# Mutating a minibinder against chloramphenicol acetyltransferase

Target sequence, from chloramphenicol acetyltransferase: MVVFVHIASFTSITGGGEFLMEDFTGLSSGVRVFTGNEDYSGTYLTNPTVPSPYRIPTRSFVQIKKHAIVGANVVILPGVEIGEGAVIGANSLVTKNCKPWTVYFGSPAKAIKRRPSENILALENTLKAKVYDSMGNYIAKEKWS

Starting sequence of the 77-residue binder: SDRVRFLGAQEFPFGGHDLNREAILSDPNPTYPVEIDDPGVTAEAELLERTPDRVTFRLTITDAAGNVSTLDLRFER

This is the structural model for those sequences.
């Protein structure tokens, strides 16, 4: 089966916000996606057992754009967009948006080099020509030629 | 547009998932491709919604200790 979204084992989503993954994306093993925060300023009580109004968590989202790759044991903080084609090296801590077609590594993650996009986008077009008909409708795998 | 949206409880661990959004959206009788490789862990999927632009499943994971986690997954056009 051709797959467009992959989530490996031991990966988790925490925080009560939303998480979005576009096609051709993958999360490696042990990734932690945080979509919300407790208030760390010392103004409010914390943890999920505490009711409102004594606890004021912030809910946000995390978004993984097309062709992005997230390495093993990466931690993604709330409000982060991982840009199209970005690569996050294993064990990185992502605290800010990642630029498209850029390789990030570290804790906190920093850009370390560019990722070429041209061949990847050309291969995507070739694959789509096999899995979609002329009207843009997905063709079941058994009908691929 | 063209995404999988994860809506859920406080924490949802994954046991390995490969998702073909277009295959799910184009299938008149879609099923969630559950694969569990953790001992003592079970997973079930319930179809909540199917429209031409949207398919939503509720995933329920029961770990070896009997703890239950749920997550809604929405495949979108």
């Amino acid at each position: 089966m051709v797959v467009f979204v992959h989530i490996a084992s031991f990966t988790s989503i925490t925080g009560g916000g939303e998480f979005l993954m576009e096609d051709f994306t993958g999360l490696s093993s042990g990734v932690r996606v945080f979509t919300g925060n407790e208030d760390y300023s010392g103004t409010y009580l914390t943890n999920p057992t505490v009711p409102s109004p004594y606890r004021i968590p912030t809910r946000s989202f995390v978004q993984i754009k097309k062709h992005a790759i997230v390495g093993a044991n990466v931690v993604i903080l709330p409000g982060v967009e991982i840009g199209e084609g970005a690569v996050i090296g294993a064990n990185s801590l992502v605290t800010k948006n990642c630029k498209p077609w850029t390789v990030y590594f570290g804790s906190p993650a920093k850009a370390i080099k560019r990722r070429p996009s041209e061949n990847i986008l050309a291969l995507e077009n070739t694959l789509k020509a096999k899995v979609y008909d002329s009207m843009g409708n997905y063709i079941a795998k058994e009908k691929w030629s | 547009s063209d995404r999988v949206r994860f809506l859920g409880a406080q924490e949802f661990p994954f046991g390995g998932h490969d998702l073909n959004r277009e295959a799910i959206l184009s299938d008149p009788n879609p099923t969630y491709p559950v694969e569990i490789d953790d001992p003592g862990v079970t997973a079930e999927a319930e179809l909540l919604e199917r429209t031409p632009d949207r398919v939503t499943f509720r995933l329920t994971i029961t770990d070896a200790a009997g703890n239950v986690s749920t997550l809604d997954l929405r495949f979108e056009r």

The site was a set of strands and loops near the target's N-terminus, which the binder met backbone to backbone. Its first strand paired with target Phe19 and Met21, its second with target Ile13 and Gly15, and its third with target Phe4, Val5 and Ile7. Its helix lay against target Tyr132 and Tyr138. All structures and binding changes here were computed, not measured.

## Phenylalanine 12 to aspartate, phenylalanine 14 to leucine

Changing phenylalanine 12 to aspartate and phenylalanine 14 to leucine made predicted binding far weaker than in the starting design. Binder Phe12 had paired with target Ile13, while Phe14 had covered target Ile7, Thr11 and Ile13. The mutant could not be placed reliably. A charge beside this hydrophobic patch was a plausible cause, though the two mutations were not separated.

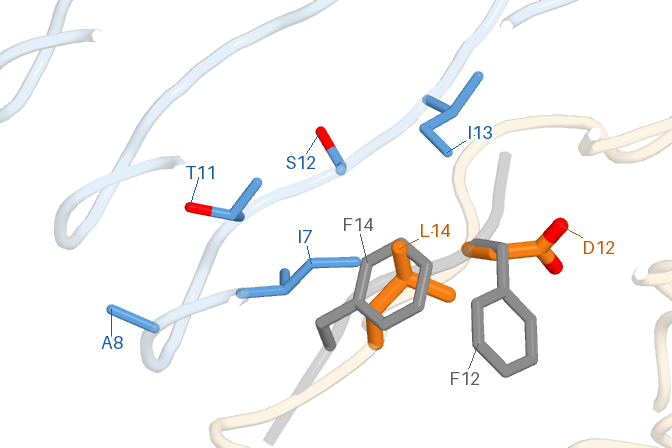
Phenylalanine 12 to aspartate and phenylalanine 14 to leucine, with old side chains gray, new ones orange, and target Ile7, Thr11 and Ile13 among the residues in blue. Dashes in these pictures mark polar contacts in a single prediction; some don't hold up in repeat predictions, and the text doesn't count them.

## Valine 4 to isoleucine

Mutating valine 4 to isoleucine strengthened predicted binding, and this became the best design so far. The first-strand residue kept its backbone hydrogen bond to target Met21 and, with one more carbon, reached target Val5. Binder Asn20 and Ser26 also gained contacts with target Phe4 and Tyr138, respectively.

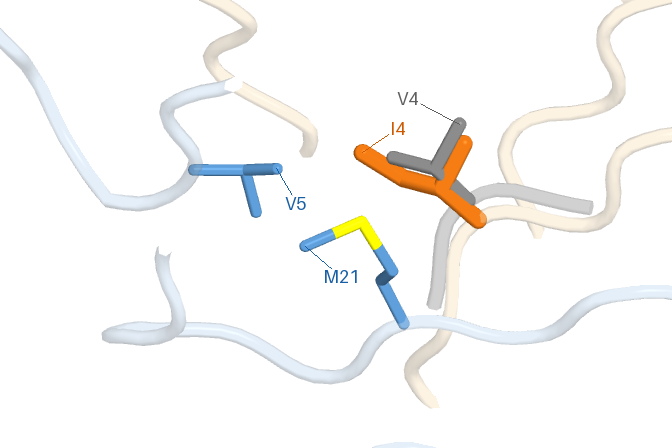
Valine 4 to isoleucine, with target Val5 and Met21.

## Aspartate 2 to asparagine, arginine 21 to leucine

Together, aspartate 2 to asparagine and arginine 21 to leucine left predicted binding about the same, and neither was kept. Binder Asn2 gained hydrogen bonds to target Asp23, while helix position 21 traded its salt bridge to that aspartate for packing against target Val5. The gains and losses may have cancelled.

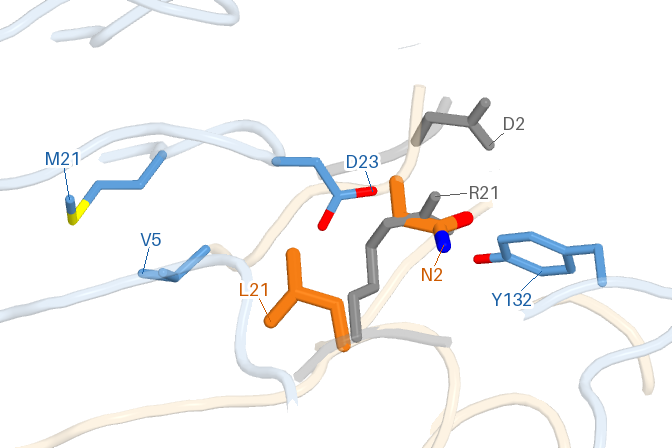
Aspartate 2 to asparagine and arginine 21 to leucine, with target Val5, Met21, Asp23 and Tyr132.

## Glutamate 22 to phenylalanine

With glutamate 22 changed to phenylalanine, predicted binding was much weaker than in the best design so far. From the binder's helix, the glutamate had hydrogen-bonded to target Tyr132 and rested against both it and Tyr138. The ring, unable to make that bond, found no stable partner, and the binder shifted.

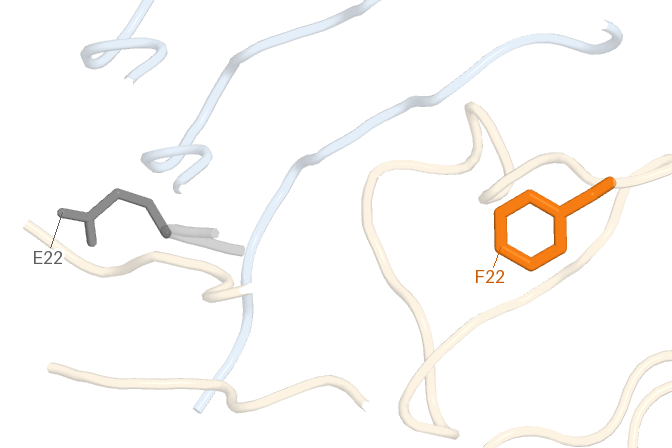
Glutamate 22 to phenylalanine, with the old binder superimposed on the new pose.

## Leucine 19 to alanine, serine 26 to alanine

The mutant combining leucine 19 to alanine and serine 26 to alanine had far weaker predicted binding. Binder Leu19 had paired with and packed against target Val5, and Ser26 had touched target Tyr138. Trimming both presumably removed useful packing, but there was no dependable model to show which mattered more.

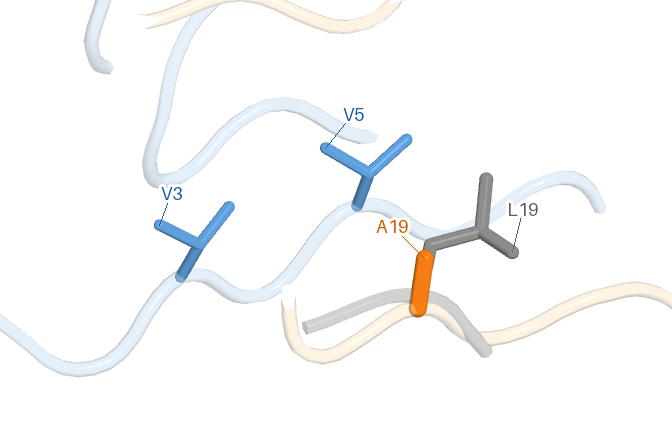
Leucine 19 to alanine, with target Val3 and Val5.

## Serine 26 to tyrosine

Changing serine 26 to tyrosine weakened predicted binding sharply. This helix residue left target Tyr138 for target Met1, and the binder moved, losing backbone bonds to target Gly15 and Gly16. The large ring probably could not be accommodated where the serine had sat.

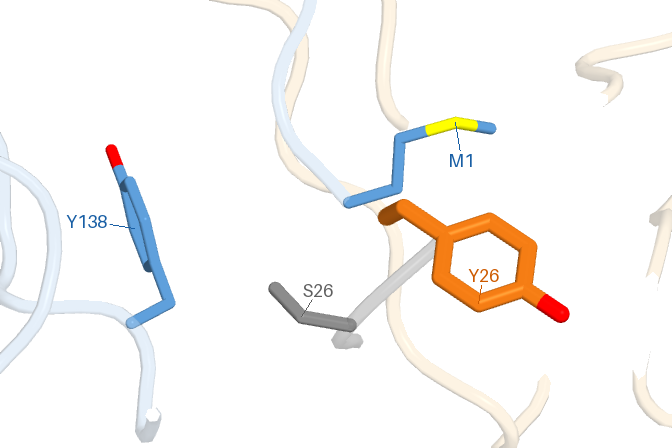
Serine 26 to tyrosine, with target Met1 and Tyr138.

## Leucine 19 to phenylalanine

Leucine 19 to phenylalanine gave weaker predicted binding. The third-strand residue held on to target Val5 and added target Ile7, but the binder shifted and lost contacts with target Gly15, Gly16 and Glu18. Extra local packing seemed to come at the expense of the fit elsewhere.

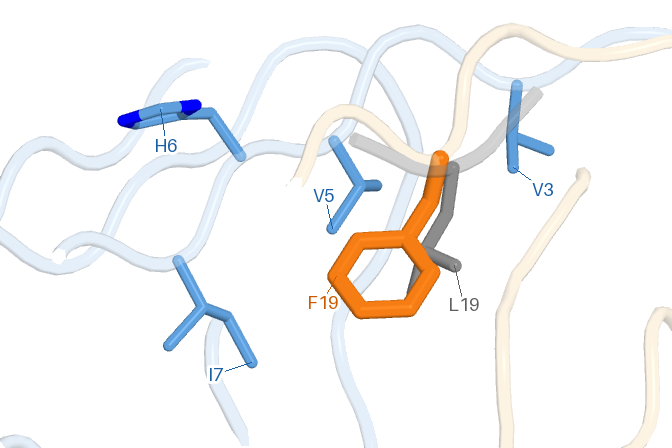
Leucine 19 to phenylalanine, with target Val3, Val5, His6 and Ile7.

## Phenylalanine 14 to valine

After mutation of phenylalanine 14 to valine, predicted binding was essentially unchanged, so the phenylalanine stayed. The smaller loop residue still touched target Ile7, Thr11 and Ile13 and added Ser12, although its backbone bond to target Phe10 disappeared. An aromatic ring was apparently dispensable here.

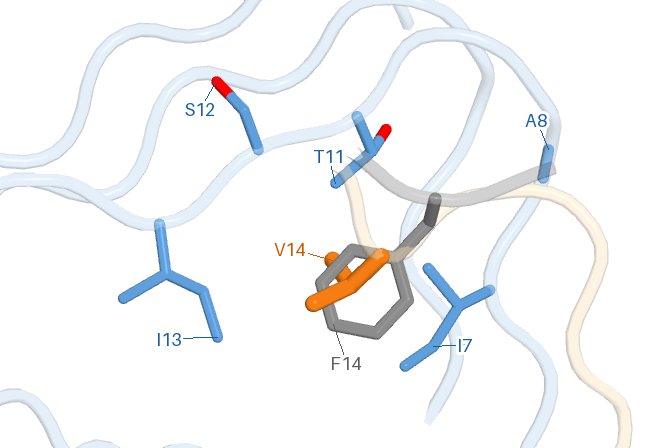
Phenylalanine 14 to valine, with target Ile7, Thr11, Ser12 and Ile13.

## Isoleucine 4 to alanine

Mutating isoleucine 4 to alanine left predicted binding much weaker. No reliable bound arrangement emerged. A methyl group was probably too short to reach target Val5, and alanine's lower preference for strands may have loosened the pairing with target Met21.

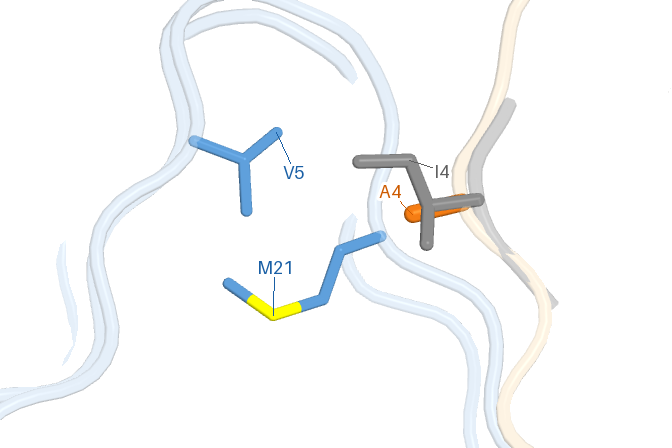
Isoleucine 4 to alanine, with target Val5 and Met21.

## Aspartate 2 to leucine, proline 13 to alanine

When aspartate 2 to leucine was combined with proline 13 to alanine, predicted binding became far weaker. Both loop residues had been peripheral, with binder Asp2 grazing target Glu22 and Pro13 grazing target Thr11 and Ser12. The mutant's placement was uncertain, and those faint contacts did not explain the loss.

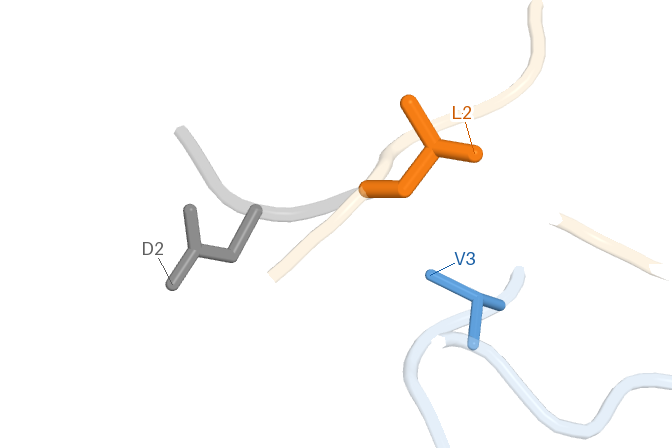
Aspartate 2 to leucine, with target Val3.

## Glutamine 10 to glutamate

Glutamine 10 to glutamate gave stronger predicted binding and joined Ile4 in the best design so far. This second-strand residue kept its backbone bond to target Gly15 and gained a salt bridge to target Arg59. Since the two side chains are nearly the same shape, the new charge was the likely benefit.

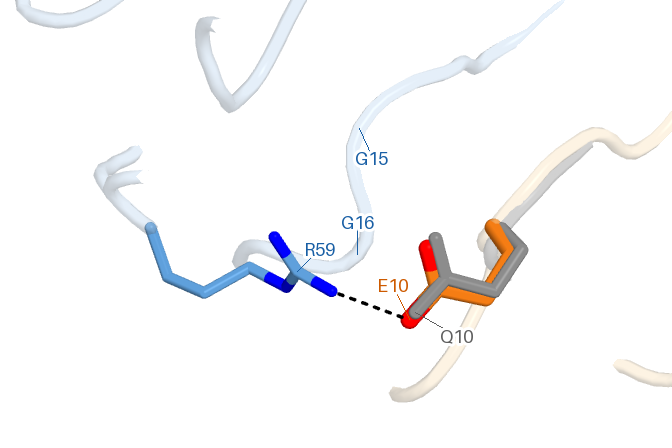
Glutamine 10 to glutamate, with target Gly15, Gly16 and Arg59.

## Arginine 3 to tryptophan

Changing arginine 3 to tryptophan made little difference to predicted binding and was not carried forward. In the first strand, the arginine had leaned on target Leu20. The tryptophan also spread over target Met21, Glu22, Gln63 and Lys65, but this largely polar surface may have offered a ring little reward.

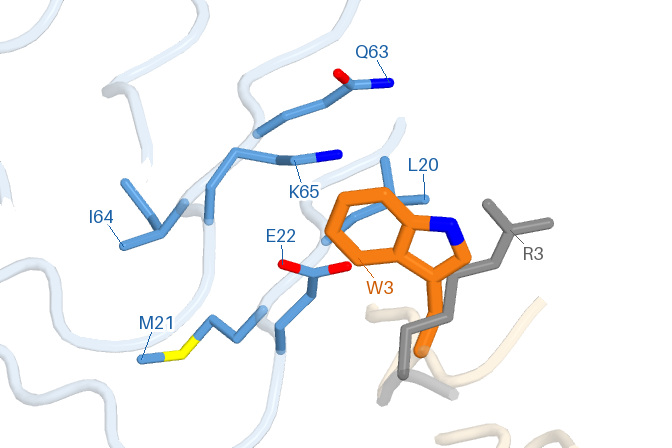
Arginine 3 to tryptophan, with target Leu20, Met21, Glu22, Gln63 and Lys65.

## Phenylalanine 14 to glutamine, histidine 17 to valine

With phenylalanine 14 to glutamine and histidine 17 to valine, predicted binding was stronger, and both entered the best design so far. Binder Val17, a good strand former, kept the backbone bond to target Ile7 and added packing against it. Binder Gln14 left the patch around target Ile7 and Ile13 to lie against target Phe10.

The binder's second strand also appeared to slide. Its Glu10 now paired with target Ile13 instead of Gly15, and its Glu11 met target Phe10 and Ser12. The gain could not be assigned to either mutation alone.

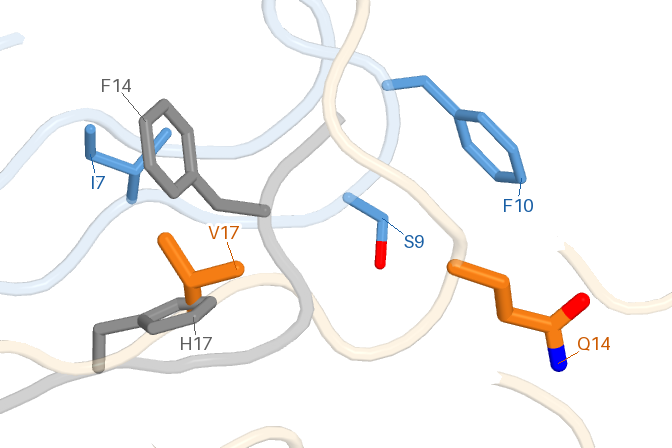
Phenylalanine 14 to glutamine and histidine 17 to valine, with target Ile7, Ser9 and Phe10 and the old binder superimposed on the new pose.

## Phenylalanine 12 to methionine

Mutating phenylalanine 12 to methionine weakened predicted binding. By now binder Phe12 covered target Ile7 and Ile13 and made backbone bonds to target Phe10 and Thr11. Methionine retained only Ile7 and Thr11 as partners, suggesting that a flexible chain spanned the patch less well than a broad ring.

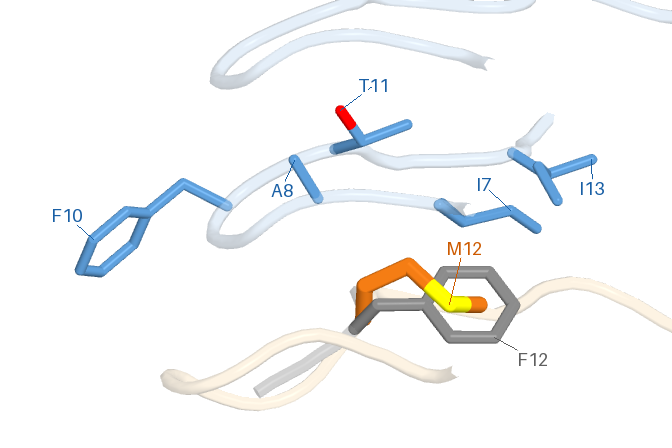
Phenylalanine 12 to methionine, with target Ile7, Phe10, Thr11 and Ile13.

## Isoleucine 4 to leucine

The isoleucine 4 to leucine mutant showed far weaker predicted binding. Isoleucine had contacted target Val5 and Met21, whereas its isomer yielded no trustworthy complex. With valine tolerated and alanine not, the position seemed to need branching at the beta carbon, which favors a strand conformation.

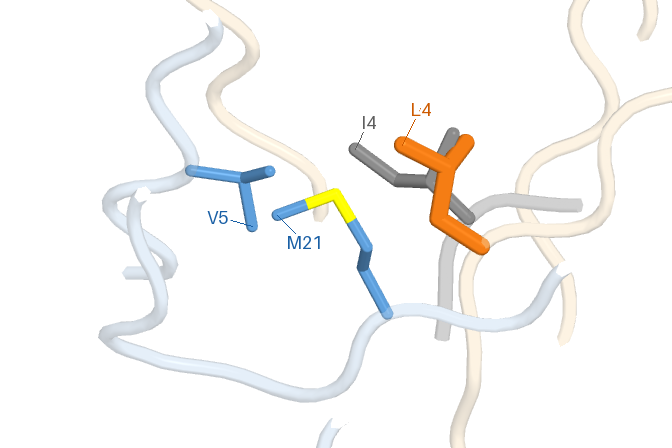
Isoleucine 4 to leucine, with target Val5 and Met21.

## Arginine 3 to glutamate, glutamine 14 to tyrosine

Pairing arginine 3 to glutamate with glutamine 14 to tyrosine greatly weakened predicted binding. Binder Glu3 still touched target Leu20 but brought a negative charge close to target Glu22. Binder Tyr14 lost target Phe10 and only brushed Ser9, while binder Glu11 lost target Phe10 and Ser12. Repulsion, lost packing or both could have been responsible.

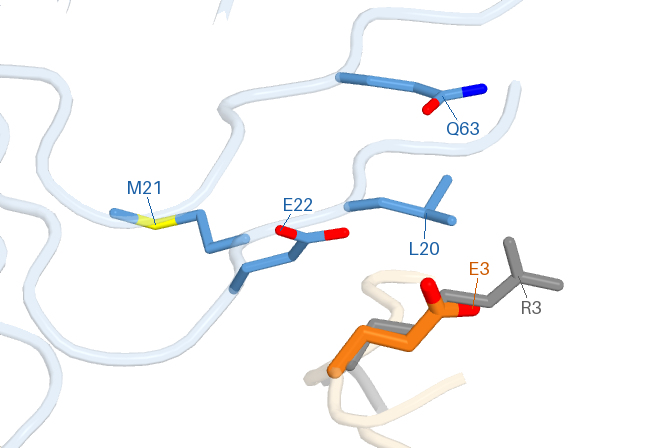
Arginine 3 to glutamate, with target Leu20, Met21, Glu22 and Gln63.

## The final design and the target's preferences

The best design overall carried valine 4 to isoleucine, glutamine 10 to glutamate, phenylalanine 14 to glutamine and histidine 17 to valine. Its predicted binding was far stronger than at the start, and its interface was modelled with confidence.

Final sequence: SDRIRFLGAEEFPQGGVDLNREAILSDPNPTYPVEIDDPGVTAEAELLERTPDRVTFRLTITDAAGNVSTLDLRFER

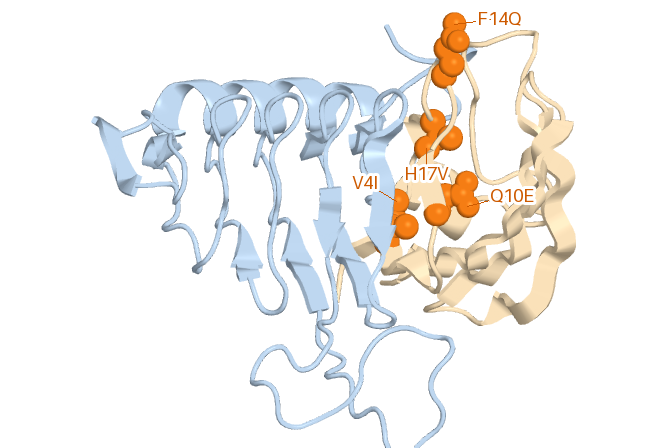
The final complex, with the target pale blue, the binder pale orange and the mutated side chains as orange spheres.

The predictions favored a binder that paired its strands with the target's and backed that pairing with well-fitted hydrophobic side chains. That meant beta-branched isoleucine at position 4 and leucine at 19 against target Val5, and phenylalanine at 12 over target Ile7 and Ile13. Binder Phe6, never mutated, shared that patch. Valine at 17 and glutamine at 14 were favored as a pair.

Around this core, the predictions preferred polar residues: glutamate at 22 and a small serine at 26 beside the target's tyrosines, and glutamate at 10. The salt bridge from binder Glu10 to target Arg59 was absent from the final model, where binder Glu11 paired with target Arg32.

The changes to avoid, by these predictions, were alanine or leucine at 4, methionine at 12, and aromatic rings at 19, 22 or 26, each of which displaced the binder. Acidic residues at 3 or 12 were also suspect, although they appeared only in double mutants.